# Nanobody variants against a UPF0033 domain protein

The target is a UPF0033 domain-containing protein from Thermoproteaceae.

Target sequence: MEIIDVSGQQCPDPLKNVASVLANAPSGARFKIITDDYVCYMMLRRLMALNDVKILEADEGGPYTLVVEK

Starting nanobody, numbered sequentially along its chain: EVQLVESGGGLVQPGGSLTLSCAASGFTGIILEMAWYRQAPGKKRELVAGIAIVGGTKYMDSVKGRFTISRDNAKNSVYLQMNSLRAEDTAVYYCATDLFSAGRPLFVWGQGTLVTVSS

Here is the predicted structure of the unmutated complex.
Amino acid sequence: MEIIDVSGQQCPDPLKNVASVLANAPSGARFKIITDDYVCYMMLRRLMALNDVKILEADEGGPYTLVVEK
Amino acid sequence: EVQLVESGGGLVQPGGSLTLSCAASGFTGIILEMAWYRQAPGKKRELVAGIAIVGGTKYMDSVKGRFTISRDNAKNSVYLQMNSLRAEDTAVYYCATDLFSAGRPLFVWGQGTLVTVSS
């Protein structure tokens, strides 16, 4: 499972990065995304919803993390 | 600041075709999804088709197989090819964008373009 850590970055650059990775990924690919910015975390969740990407896990207790499946 | 410019509406006979276009400008971030909605007189605005930045598309059931949504990322534009038009497709069609610009999420509507399907 590929890990995409964008901690220390503010949107939109993390959104562009994740969108590009998802566009090039095969169906069923899984990724773990890590960010320390709440606004960007919420936008990443919206990106997943709009693109029908499954959110398998979410952790909001430290850095924000999402485990997603295309 | 964010502007959506729609074009391509008009009068067409049943069975005919039209292509709607929408171009987005005036933003500094990223478009997450572009979509077409429509509203007939006395009815609620409803989603017709959407296309997400990852390339996923969605359609309302009644237009599947007849309408095709596509995008040109370089032009920040979305298109709706409408084939086999029916009288019930008559409506004002609105372009909409879900985007992140100037540090915040935004949802922006166009002004609408009228499509009339009539003999």

All structures and outcomes are computed rather than measured, with each effect drawn from a comparison of predicted interfaces.

## Contacts across the three binding loops

The starting nanobody is the first reference. Design 1 makes the change Pro105Phe in CDR3, where proline rests against the target's Met43. As a result, predicted affinity falls sharply. The variant has no reliable binding pose, so its contacts are unknown, but the larger ring may not fit.

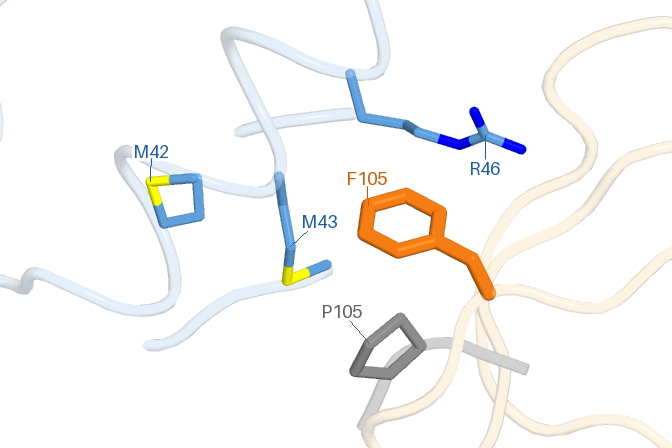
Pro105Phe near target Met42, Met43 and Arg46, with the old side chain gray, the new one orange and target residues blue. These views use one predicted model apiece and draw its polar contacts as dashes; the discussion ignores those that don't recur across predictions.

Design 2 pairs Ile30Leu in CDR1 with Val54Ala in CDR2. Ile30 touches target Leu15 and Lys16, while Val54 meets target Leu22, Ala23 and Asn51 and makes a backbone hydrogen bond to Asn51. In the prediction, this variant looks like a much worse binder than the reference. Its placement is uncertain. Lost hydrophobic packing is plausible, but neither change can be blamed alone.

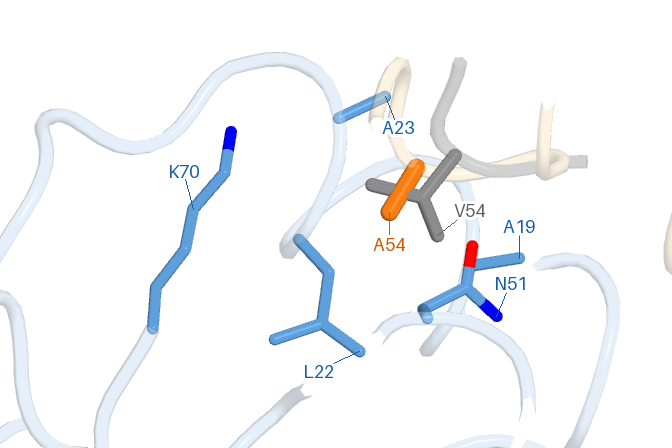
Val54Ala with target Ala19, Leu22, Ala23 and Asn51.

Design 3 introduces Ala52Asn in CDR2, where the alanine's methyl group touches target Asn51. The computed outcome against the reference is a large loss. No dependable pose emerges, perhaps because the amide needs more room than the site offers.

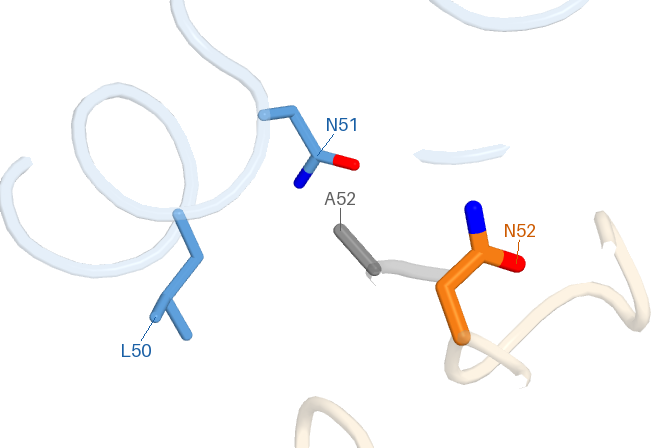
Ala52Asn beside target Leu50 and Asn51.

Design 4, Phe100His, alters a CDR3 ring that lies against target Cys11, Pro12, Leu15, Val39 and Met43. Predicted affinity decreases. Histidine cannot be placed with confidence, but a smaller, polar ring probably suits this hydrophobic patch less well.

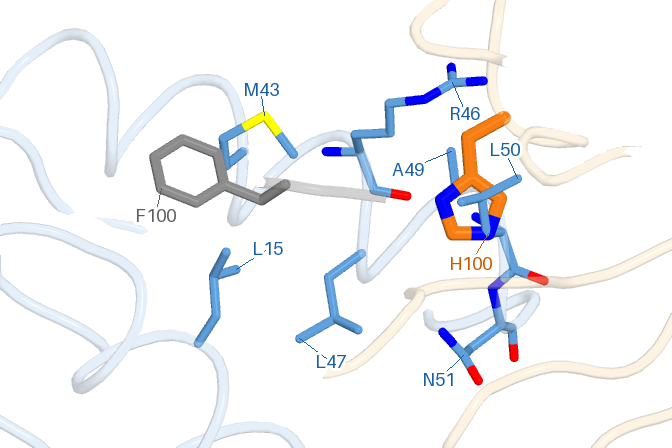
Phe100His laid onto the reference pose, with target residues including Leu15, Met43 and Arg46.

Design 5 combines Gly29Val in CDR1 with Gly55Gln in CDR2. Gly29 grazes target Pro12 and Lys16, and Gly55 grazes target Asn51. The variant is modelled as a far poorer binder than the reference, with no clear pose. Either glycine might permit a close approach or a backbone turn that other residues resist.

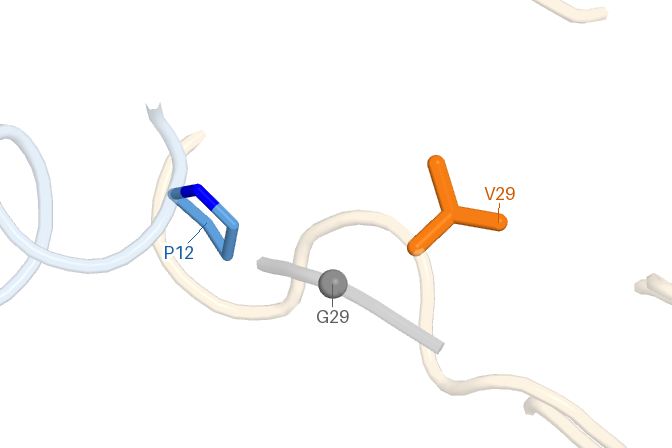
Gly29Val laid onto the reference pose, near target Pro12.

Design 6 places Gly56Lys in CDR2, at a position with no steady target contact. Relative to the reference, the predicted outcome is a gain. Lys56 lies against target Asn51 and Asp52 and forms a salt bridge with Asp52. Target Leu50 also gains a contact with binder Ala52 and loses one with binder Asp98. Extending the interface to Asp52 probably helps, and this design becomes the reference.

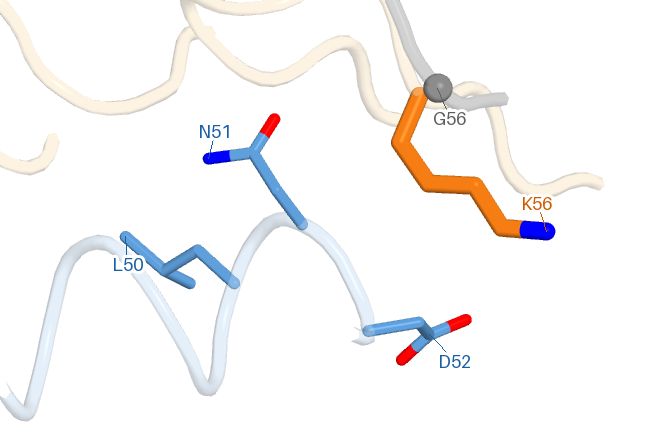
Gly56Lys with target Leu50, Asn51 and Asp52.

## Along the target helix from Met43 to Asn51

Design 7 makes the Pro105Phe change with Lys56 in place and the proline still touching target Met43. Predicted affinity drops steeply. Again there is no trustworthy pose, and the repeated result suggests that phenylalanine is too bulky here or that the loop needs proline's rigidity.

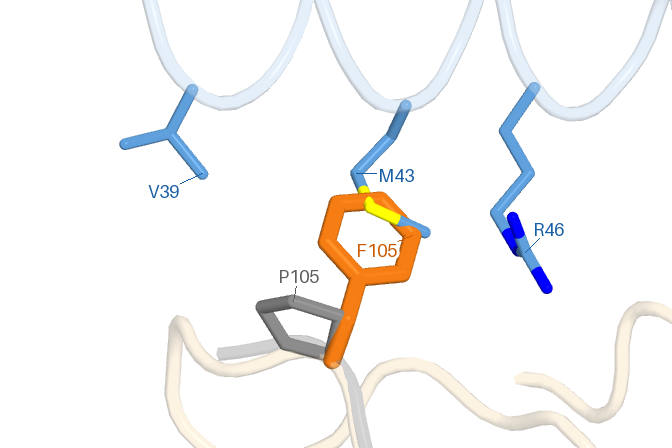
Pro105Phe laid onto the reference pose, with target Val39, Met43 and Arg46.

Design 8 introduces Ala52Val, where alanine now contacts target Leu50 and Asn51. The modelled variant looks like a much weaker binder than the reference. Its contacts are unresolved, but even two extra methyl groups may crowd the helix.

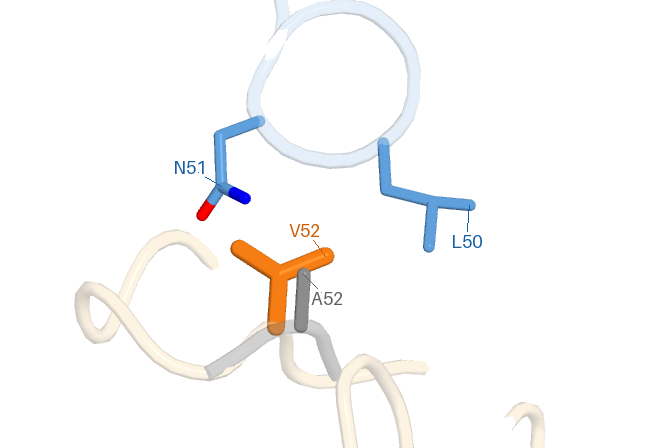
Ala52Val beside target Leu50 and Asn51.

Design 9, Ala52Tyr, puts an aromatic ring at the same contact. The computed outcome is a large loss against the reference. No reliable pose is found, as might be expected if space here is tight.

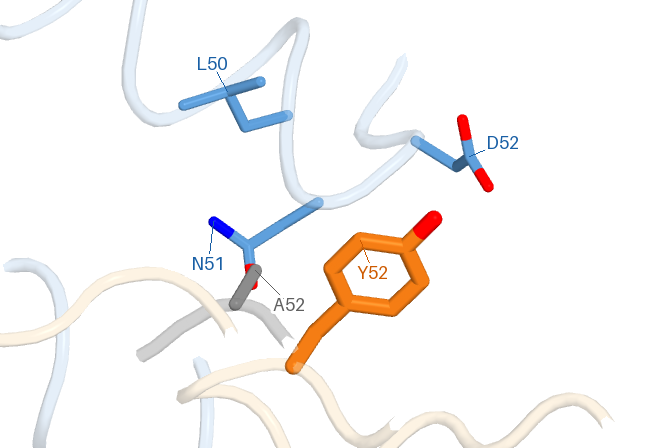
Ala52Tyr with target Leu50, Asn51 and Asp52.

Design 10, Phe100Val, replaces the ring on the hydrophobic patch around target Leu15 and Met43. As a result, expected affinity falls greatly. The pose is uncertain, but valine is also nonpolar, which suggests that size and shape matter here.

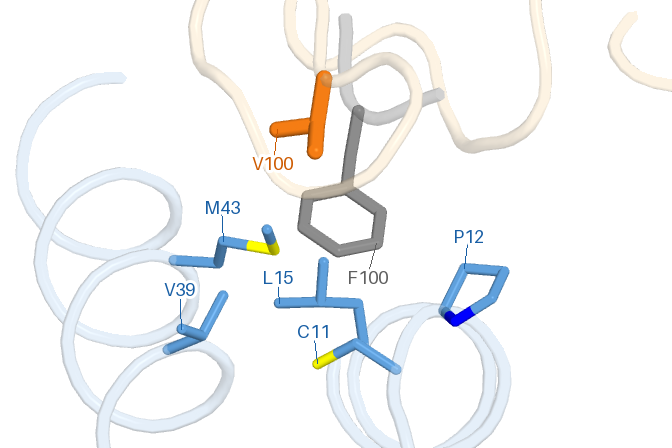
Phe100Val among target Cys11, Pro12, Leu15, Val39 and Met43.

Design 11, Ala52Trp, exchanges the methyl group beside target Leu50 and Asn51 for the largest side chain. The variant is predicted to bind far less well than the reference and lacks a settled pose. Polar, branched and aromatic replacements all fare alike, pointing to size as the shared problem.

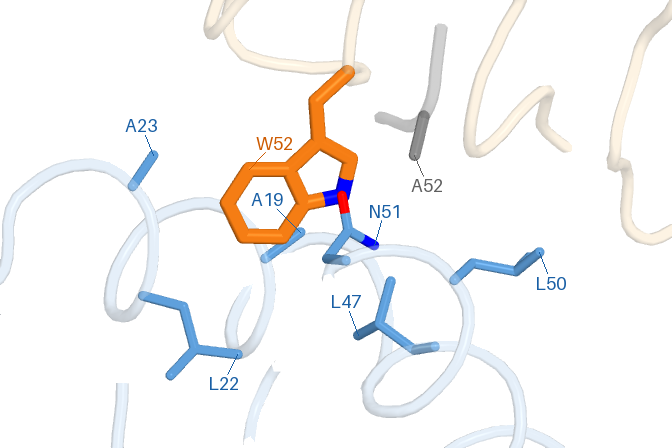
Ala52Trp with target residues including Leu22, Leu47, Leu50 and Asn51.

Design 12 joins Leu32Tyr in CDR1 with Gly55Arg in CDR2. Leu32 sits against target Met43 and Leu50, while Gly55 only brushes target Asn51. Compared with the reference, the predicted outcome is a heavy loss. No dependable contacts are available, and added bulk at either position could be responsible.

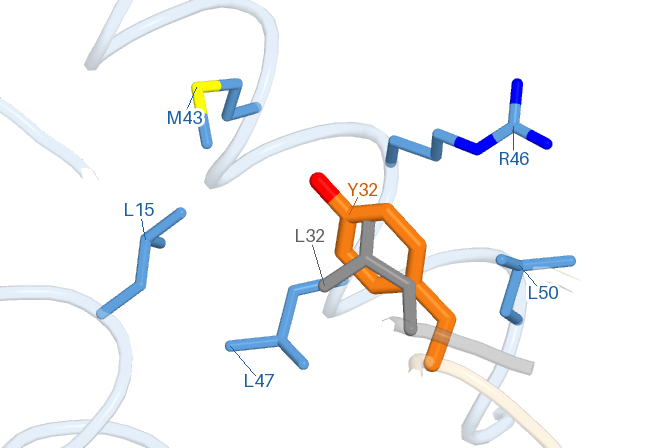
Leu32Tyr with target Leu15, Met43, Arg46, Leu47 and Leu50.

Design 13, Glu33Asp, shortens a CDR1 side chain that leans on target Leu50. Computed affinity decreases sharply, and the binder's position becomes uncertain. Because the charge is unchanged, glutamate's length or shape probably matters.

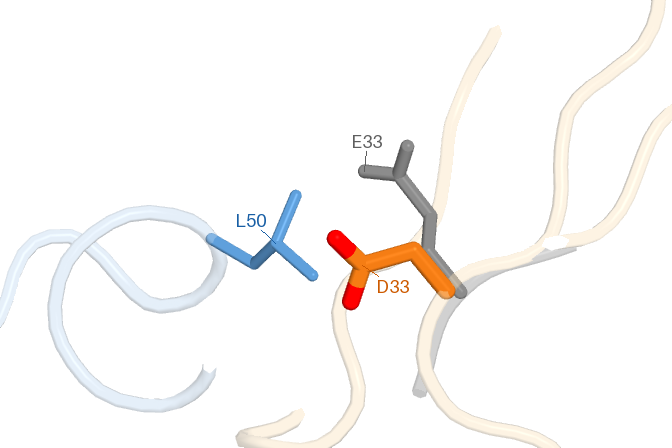
Glu33Asp laid onto the reference pose, beside target Leu50.

Design 14, Asp98Glu, lengthens a CDR3 side chain that rests on target Arg46 and forms a salt bridge with it. In the prediction, this variant looks like a better binder than the reference. Glu98 keeps the salt bridge, though not the packing. The contacts alone do not explain the gain, but the extra methylene may let the charges meet with less strain. This design, carrying Lys56 and Glu98, becomes the reference.

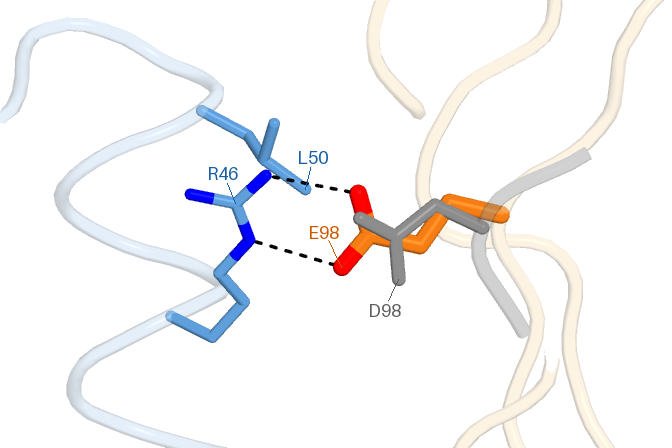
Asp98Glu with target Arg46 and Leu50.

## The CDR2 edge and the hydrophobic patches

Design 15 combines Val54Leu and Lys56His. Val54 touches target Ala19, Leu22, Ala23 and Asn51, while Lys56 touches target Asn51 and pairs with the charge of Asp52. The computed outcome is a gain over the reference.

Leu54 keeps valine's partners and the backbone hydrogen bond to Asn51. His56 still contacts Asn51 and Asp52, but without a salt bridge. Elsewhere, binder Ile30 loses contact with target Pro12, and binder Ile53 with target Ala19. Leucine may fill its patch more fully, or histidine may fit the edge better, but their contributions cannot be separated. Both join Glu98 in the new reference.

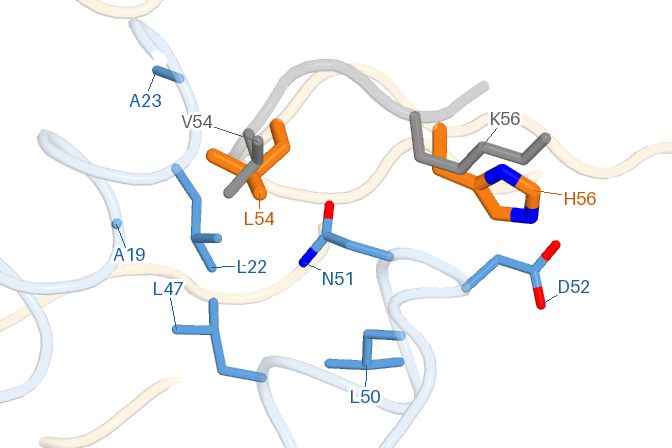
Val54Leu and Lys56His with target residues including Ala19, Leu22, Ala23, Asn51 and Asp52.

Design 16 applies Phe100Val to this reference, where the ring still spans target Cys11, Pro12, Leu15, Val39 and Met43. Predicted affinity decreases. Val100 retains Pro12, Leu15 and Met43 but no longer reaches Cys11 or Val39, supporting the inference that valine is too small to cover the patch.

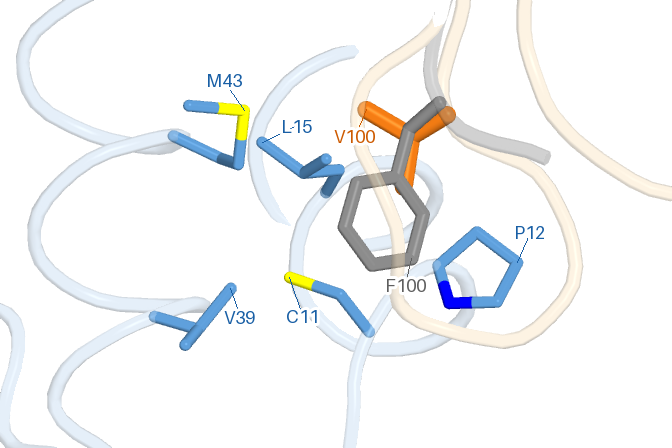
Phe100Val with target Cys11, Pro12, Leu15, Val39 and Met43.

Design 17, Glu33Ile, replaces the glutamate against target Leu50 with a branched hydrophobic residue. The variant is modelled as a much worse binder than the reference. Ile33 still touches Leu50, so the contacts leave the loss unexplained. Both isoleucine and aspartate have less reach than glutamate, which may be the common cause.

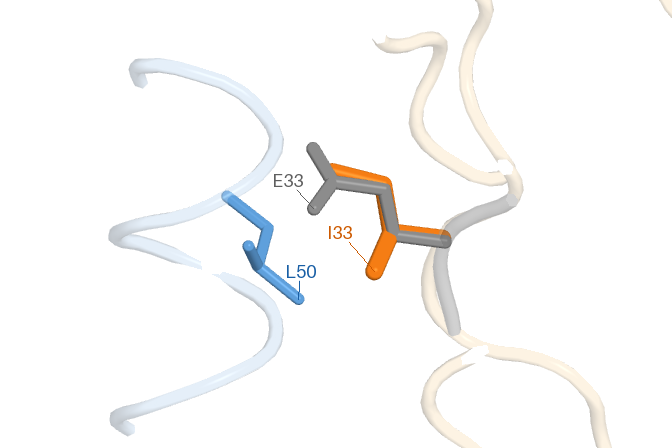
Glu33Ile beside target Leu50.

## The interface as a whole

Design 15 ranks highest. It differs from the start by Val54Leu, Gly56His and Asp98Glu, and is predicted to bind far better, with a confidently modelled interface.

Final sequence: EVQLVESGGGLVQPGGSLTLSCAASGFTGIILEMAWYRQAPGKKRELVAGIAILGHTKYMDSVKGRFTISRDNAKNSVYLQMNSLRAEDTAVYYCATELFSAGRPLFVWGQGTLVTVSS

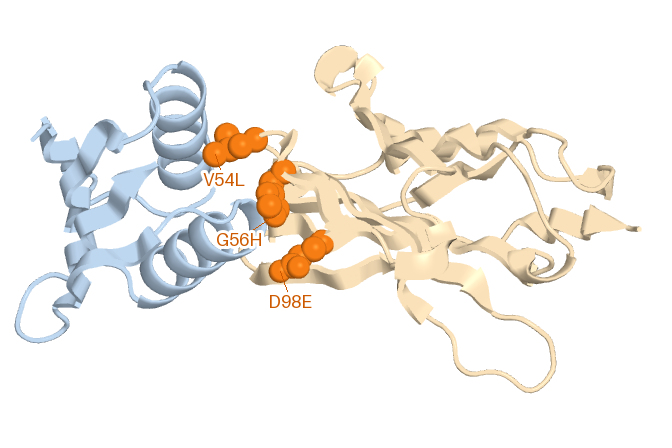
The final complex, with the target pale blue, the binder pale orange and the side chains changed by Val54Leu, Gly56His and Asp98Glu as orange spheres.

The predictions favor a binder that covers this largely helical site with well-fitted nonpolar side chains. A large hydrophobic ring at binder position 100 spans the patch around target Leu15 and Met43, and compact Pro105 also meets Met43. Binder Ile30 covers target Leu15 and Lys16, Leu32 bridges target Met43 and Leu50, and Leu54 covers target Ala19, Leu22 and Ala23 while its backbone bonds to Asn51. These three aliphatic positions vary only in paired changes, so their individual needs are less certain.

Among polar residues, the predictions favor glutamate over aspartate both at binder position 98, opposite target Arg46, and at position 33, against target Leu50. Position 56 appears to benefit from a side chain that reaches target Asn51 and Asp52, although the best design has no salt bridge there.

The predictions argue against enlarging binder Ala52, making Phe100 smaller or more polar, shortening Glu33 or putting phenylalanine at position 105. More tentatively, since the evidence comes from paired changes, they favor leaving Gly29 and Gly55 as they are.